User: What surface does this nanobody cover on its target, a STAS domain-containing protein from Amycolatopsis?

Target: MVPQPRSADHPLTGWPTAGGHMSLRVHSPAAGTLLVEVTGEIDLGTARRLDRVLQDRVHPELAELVIDLDRVTFFSVAGLNSLLRAQLLADSAGAHLTVDAGRSQAVRRLFTLLPTDFDSVANVRPVP

Starting nanobody: EVQLVESGGGLVQAGGSLRLSCVASGITLEDNFTAWYRQPPGNERDWVATILDPYTKYADSVKGRFTVSRDNAKNTLYLQMNSLEPEDTATYYCWDLVGNIWGQGTLVTVSS

The predicted pose of the binder on its target:
Amino acid sequence: MVPQPRSADHPLTGWPTAGGHMSLRVHSPAAGTLLVEVTGEIDLGTARRLDRVLQDRVHPELAELVIDLDRVTFFSVAGLNSLLRAQLLADSAGAHLTVDAGRSQAVRRLFTLLPTDFDSVANVRPVP
Amino acid sequence: EVQLVESGGGLVQAGGSLRLSCVASGITLEDNFTAWYRQPPGNERDWVATILDPYTKYADSVKGRFTVSRDNAKNTLYLQMNSLEPEDTATYYCWDLVGNIWGQGTLVTVSS
Repeated sequence: MVPQPRSADHPLTGWPTAGGHMSLRVHSPAAGTLLVEVTGEIDLGTARRLDRVLQDRVHPELAELVIDLDRVTFFSVAGLNSLLRAQLLADSAGAHLTVDAGRSQAVRRLFTLLPTDFDSVANVRPVP
Repeated sequence: EVQLVESGGGLVQAGGSLRLSCVASGITLEDNFTAWYRQPPGNERDWVATILDPYTKYADSVKGRFTVSRDNAKNTLYLQMNSLEPEDTATYYCWDLVGNIWGQGTLVTVSS
């Protein structure tokens, strides 16, 4: 049976969890790279699930962490805080974090509200 | 209305310690990205430390000497500064991302 990018067996797909409005796909497209694809809403409850998945998967041998937010439909300050935690986690593991907003206007809109000084303390702004 | 009020600054001898406080009102600091900055006389404001539970991060110049923490019951951010050096002389500010707001600062002077 062909392993699928959206495996139905994966516990983060197909069943409601805390938050109930977010799903995650986690895979390694290359050695040393972890790709986390987020679909749906990132609010206080679902952000905690994202934090836990990242804490469980980020390890010292990881070189890159990519968070793909292309399909995110709601993005709050709790979501921003999860990205900031992901940066701090990646830093401690020696990994480089990339945030990709893709087509998500919810993600892009939140970042337009942040002050320019924000970038002096964090590197979580989505790639262009 | 959102306010941040820093306190605890003062004159201290090199090698000494101070603890700064930043009390917030109108916004809850728990689970927020908050930071300490400092502005040395005649210079630009520099980042010092950040807290976002469970993580903290420090500028290289203060690692091992400064500790950031938060008391959620008092809605207060702290900066414990040990082994102070004359180069630590600055006005210290706290900053909160959600409010996008700075306090008025508290002056720390470290003398030889």

Expert: It covers a largely hydrophobic helical face, including the target's L80, L84, R85, L88, L89 and D91, and a neighbouring loop bearing P115, F118 and V121. Numbering is sequential along each chain, with no antibody scheme. All structures here are computed models, and the binding outcomes are predictions drawn from them.

User: Call the best design so far the parent. Does editing the binder with D31L and Y55L reduce its affinity?

Expert: Yes, predicted affinity falls. In the parent, D31 in CDR1 grazes the target's N81 and R85, while Y55 in CDR2 rests on its L88 and L89. The variant has no reliable pose. Losing the aromatic surface may matter, but the two edits cannot be separated.

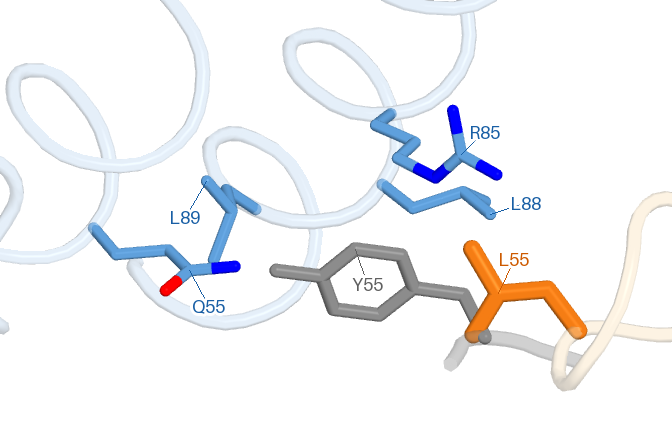
Y55L beside the target's R85, L88 and L89, with the old side chain gray, the new one orange and target residues blue. Dashes in these pictures mark polar contacts in a single prediction; the text counts only contacts that most of the models share.

User: What's the verdict on L52F?

Expert: Unfavorable: weaker predicted binding. The binder's L52, in CDR2, lies against the target's L84 and R85. With phenylalanine there, placement becomes uncertain. Both side chains are hydrophobic, so the ring's size or shape is the likely problem.

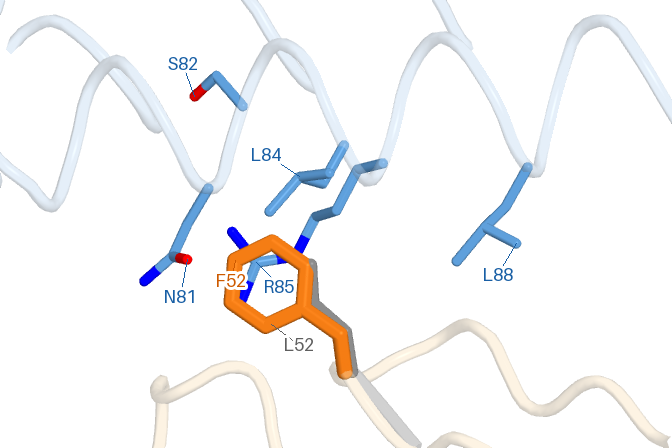
L52F laid onto the parent's pose, near the target's L84, R85 and L88.

User: How would you categorise N32S with L52Q?

Expert: Affinity-reducing, by prediction. N32 in CDR1 only brushes the target's N81, whereas L52 covers L84 and R85. No dependable pose emerges. A polar amide may suit L84 poorly, though the serine could contribute too.

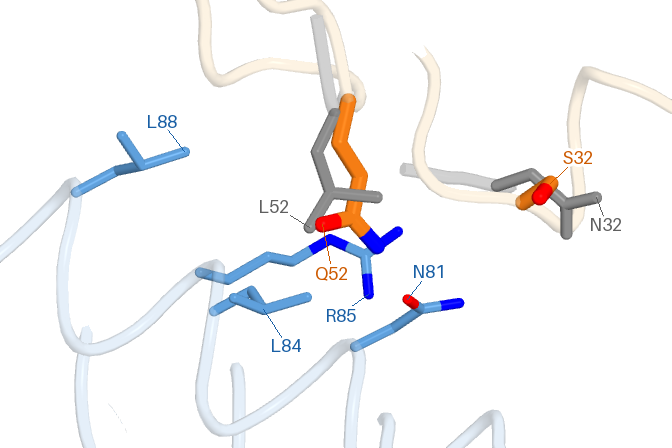
L52Q and N32S laid onto the parent's pose, near the target's N81, L84 and R85.

User: With Y55N and V98R, how would the binder fare?

Expert: Likely worse than the parent. Asparagine offers the target's L88 and L89 little nonpolar surface, and arginine puts a charge in CDR3 where V98 skims the target's V77. Either could be responsible, and the model settles on no clear pose.

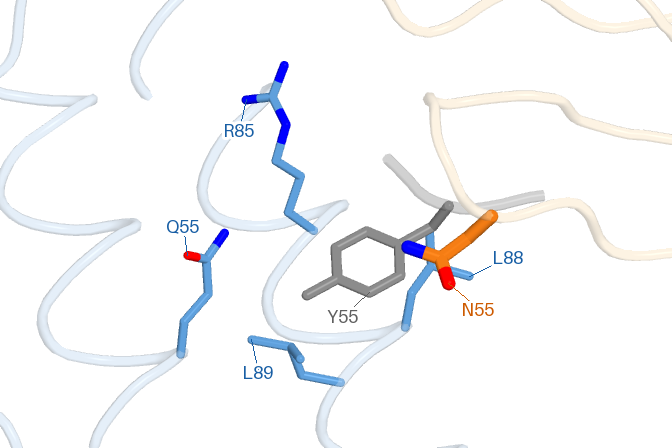
Y55N near the target's R85, L88 and L89.

User: Does F33N make it a weaker binder?

Expert: Yes, it is predicted to be weaker. F33 in CDR1 spans the target's helix and loop, touching L84 and V121. The variant cannot be placed with confidence, plausibly because a small amide cannot cover that hydrophobic patch.

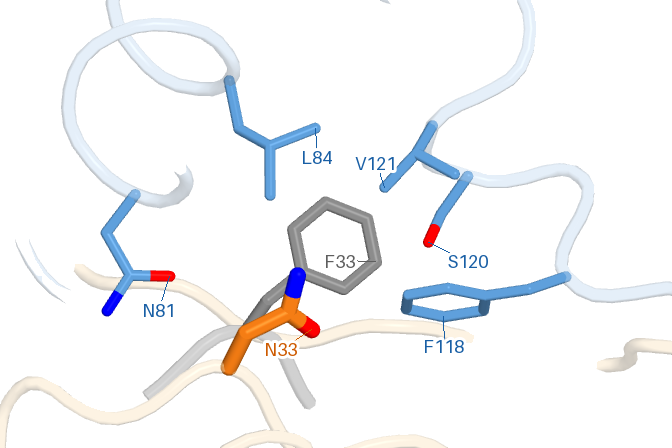
F33N among the target's L84, F118 and V121.

User: Do N32I and W95L lower affinity?

Expert: Yes, computed affinity drops. W95 in CDR3 sits against the target's P115 and F118, natural partners for a broad aromatic ring. Leucine probably covers them less well, but the pose is uncertain and the edit at the lightly engaged N32 may share the blame.

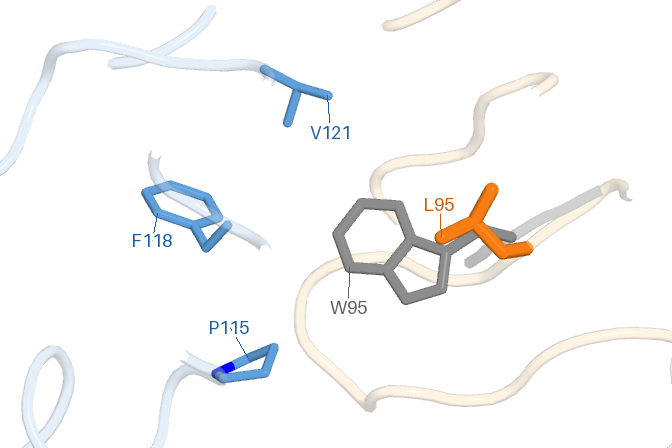
W95L laid onto the parent's pose, beside the target's P115, F118 and V121.

User: And the verdict on L52W with Y55M?

Expert: Unfavorable, with weaker binding expected. Tryptophan may crowd the target's L84 and R85, while methionine replaces the ring over L88 and L89 with a flexible chain. Without a trustworthy pose, neither explanation is established.

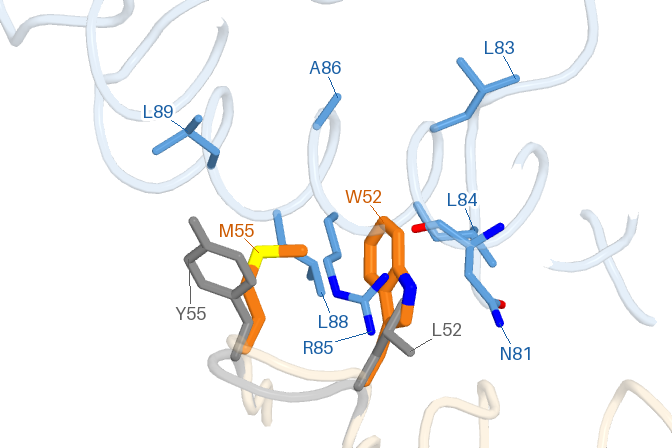
L52W and Y55M laid onto the parent's pose, along the target's L84, R85, L88 and L89.

User: Which category fits N32W?

Expert: Strongly affinity-enhancing, in the prediction. Where asparagine hardly reached the target's N81, tryptophan lies against L44, V77, A78 and N81, apparently covering an unused, mostly nonpolar patch. Elsewhere, the binder's F33 backbone gains a hydrogen bond to N81, its L97 reaches N81, and its Y55 reaches S92. This variant becomes the parent.

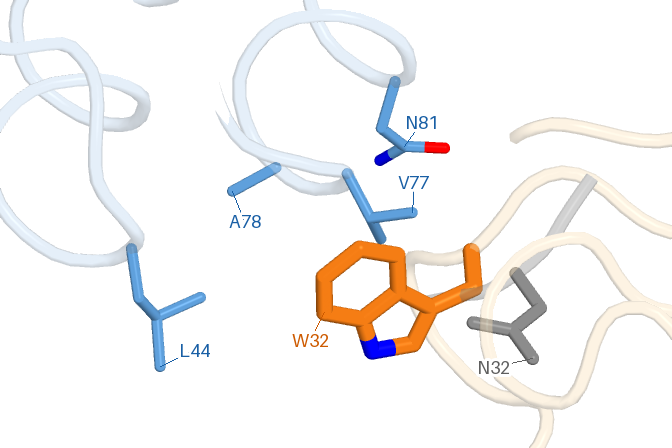
N32W with the target's L44, V77, A78 and N81.

User: How would L52Y with K57H compare with that parent?

Expert: Likely far worse. The binder's L52 now touches the target's L84, R85 and L88, and K57, also in CDR2, lies on L88 and forms a salt bridge with D91. Tyrosine adds bulk, while the shorter, mostly neutral histidine is unlikely to keep that bridge. No reliable pose remains to tell these effects apart.

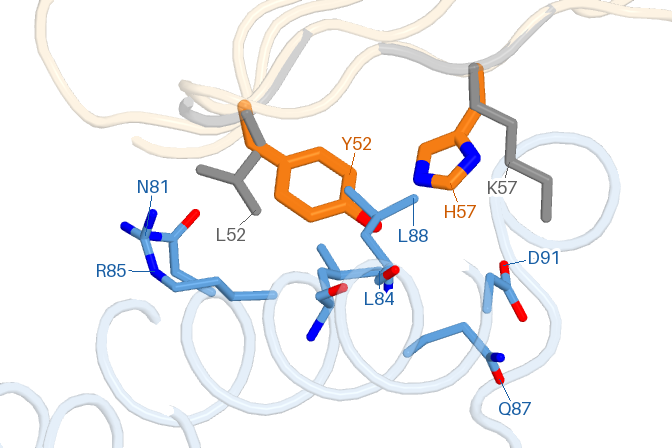
L52Y and K57H laid onto the parent's pose, near the target's L84, R85, L88 and D91.

User: Does L52Y with L97I weaken binding?

Expert: Yes, predicted binding is much weaker. L97 in CDR3 meets the target's L80 and N81, and isoleucine's branch near the backbone could disturb that fit. But the pose is unresolved, and the ring at 52 might explain the loss by itself.

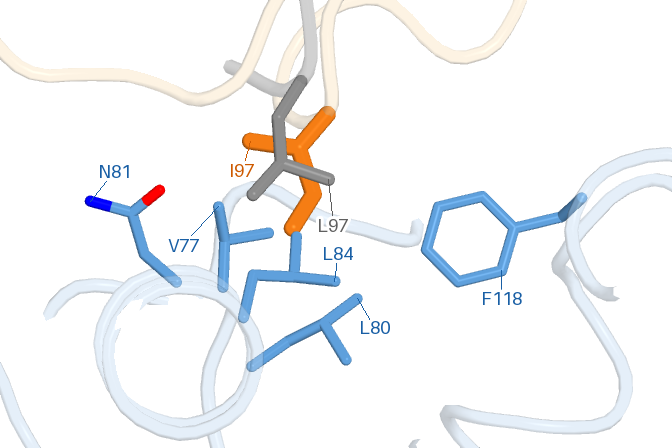
L97I among the target's V77, L80, N81 and L84.

User: Do T50M and V98E reduce affinity?

Expert: No, modelled affinity rises. T50 in CDR2 only skims the target's L88 and V121, whereas the longer methionine settles against V121, perhaps filling a hydrophobic gap. E98, like the valine before it, scarcely touches the target's V77, and the binder's W32 loses L44. The contacts point toward methionine, but neither edit is tested alone. Both are carried forward.

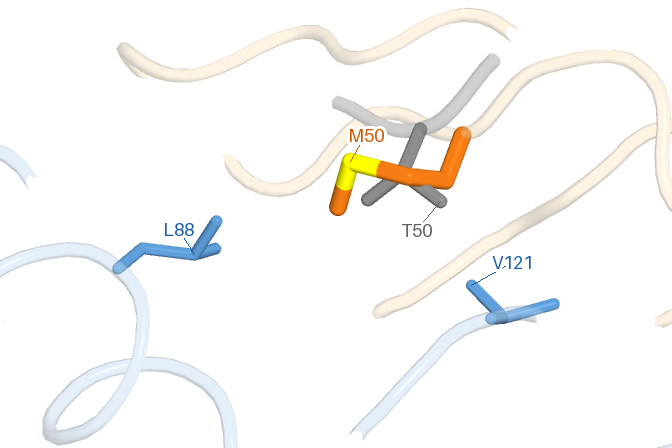
T50M beside the target's L88 and V121.

User: What's the verdict on D31N with L97F?

Expert: Very unfavorable: far weaker predicted binding. In this parent, the backbone of D31 hydrogen-bonds to the target's N81 and R85, and L97 nestles against V77, L80 and N81. The variant has no convincing pose. Removing a negative charge near R85 or enlarging residue 97 could each cost something.

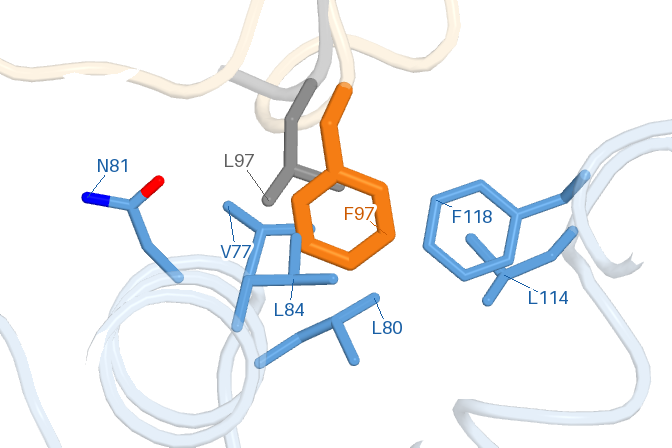
L97F laid onto the parent's pose, near the target's V77, L80, N81 and F118.

User: How do you categorise F33Y with Y55W?

Expert: Affinity-enhancing, as modelled. Y33 keeps the backbone hydrogen bond to the target's N81 and the contact with L84, but gives up F118 and V121. Y55 touches only the target's L88 in this parent, while W55 spreads over R85, L88 and L89. That wider coverage may help, though the gain belongs to the pair, and both edits join the parent.

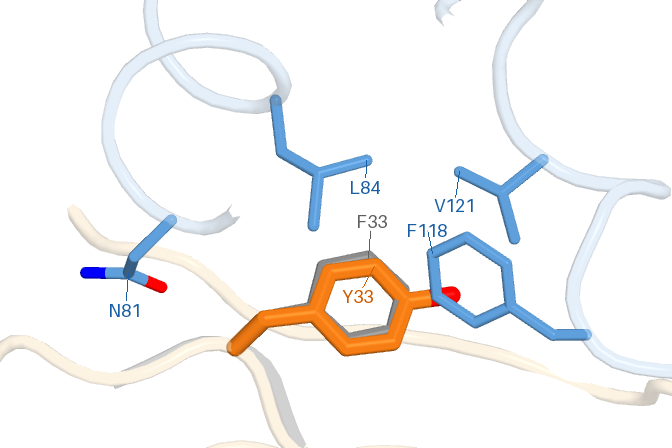
F33Y near the target's N81, L84, F118 and V121.

User: Were the binder to carry W32N, how would it fare?

Expert: Likely far worse than the parent. Asparagine hydrogen-bonds to the target's N81 but gives up the packing on V77, A78 and N81. The binder also loses D31's backbone bond to N81, L97's contact with N81, and framework W47's contact with V121. This suggests that tryptophan helps seat the wider interface.

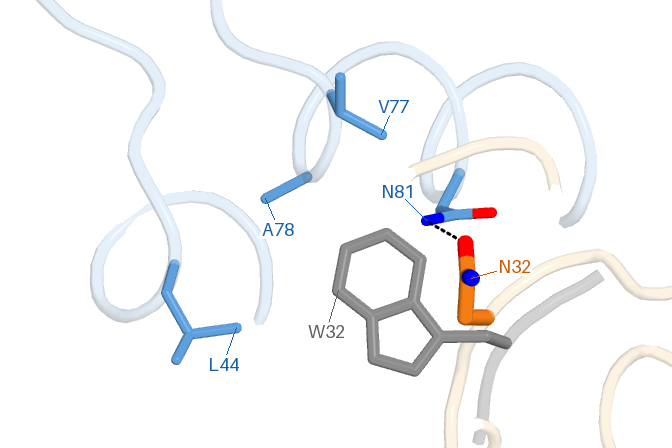
W32N beside the target's L44, V77, A78 and N81.

User: Do D31Q and W32Y make it a weaker binder?

Expert: Yes, weaker by prediction. Q31 keeps the backbone bonds to the target's N81 and R85, and Y32 still meets V77, A78 and N81. The binder's framework R45 even gains a salt bridge with the target's D117. These contacts do not explain the decline, which might reflect the smaller ring or the lost charge.

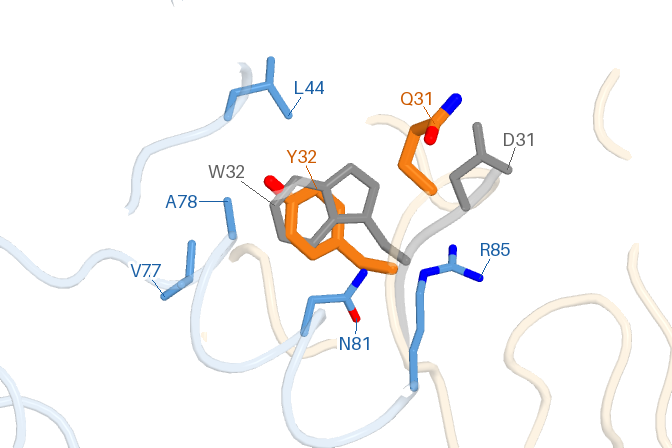
W32Y and D31Q near the target's V77, A78, N81 and R85.

User: Does L97F alone reduce affinity?

Expert: Yes, predicted affinity falls sharply. Phenylalanine keeps the target's L80 and N81, loses V77, and reaches L114 and F118. The added contacts bring no benefit, perhaps because the ring fits this space less well than leucine. This edit could therefore account for the earlier loss alongside D31N.

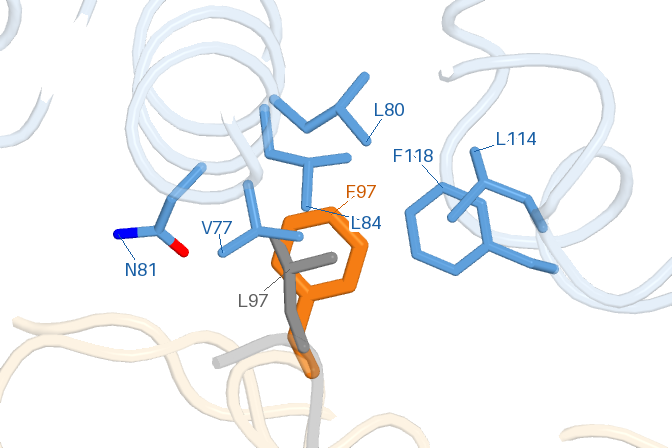
L97F among the target's V77, L80, N81, L114 and F118.

User: What's the verdict on Y33F with D53L?

Expert: Very unfavorable, with much weaker binding expected. F33 keeps the target's N81 and L84 and regains F118 and V121. L53 in CDR2 retains aspartate's backbone bond to R85, and the binder's R45 pairs with the target's D117. The contacts do not account for the loss. Removing a negative charge near R85 is a possible cause, but so is removing the tyrosine hydroxyl.

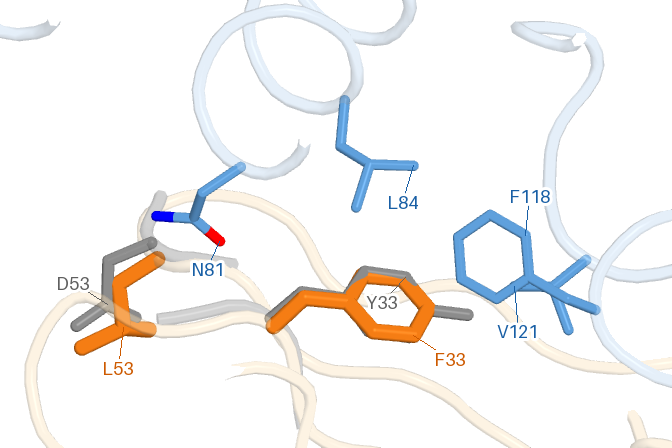
Y33F and D53L, with the target's N81, L84, F118 and V121.

User: Which design comes out best overall?

Expert: The one carrying N32W, F33Y, T50M, Y55W and V98E. It is predicted to bind far better than the start, with a confidently modelled interface.

Final nanobody: EVQLVESGGGLVQAGGSLRLSCVASGITLEDWYTAWYRQPPGNERDWVAMILDPWTKYADSVKGRFTVSRDNAKNTLYLQMNSLEPEDTATYYCWDLEGNIWGQGTLVTVSS

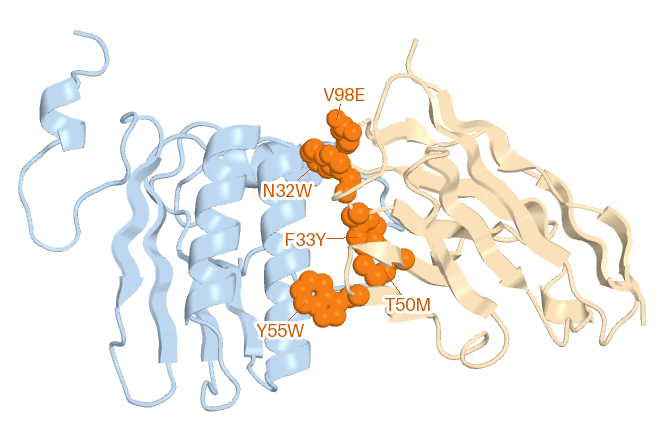
The whole final complex, with the target pale blue, the binder pale orange and side chains that differ from the start as orange spheres.

User: So what does this target want from a binder?

Expert: The predictions favor broad hydrophobic coverage of its helical face. The clearest preference is tryptophan at binder position 32, over the target's V77, A78 and N81. They also favor an aromatic at 33 against L84 and, on evidence from paired edits, tryptophan at 55 across R85, L88 and L89 and methionine at 50, which ends up against L88. On the target's loop, the binder's W95 covers P115 and F118, supported by framework Y37, W47 and W102.

Bulk does not suit every site. The predictions favor leucine at 52, against the target's L84, R85 and L88, and at 97, against V77, L80 and N81. They also lean toward keeping the binder's D31 and D53 near R85 and its K57 paired with D91, although none of these is edited alone. They disfavor rings at 52 or 97 and asparagine at 32 or 33.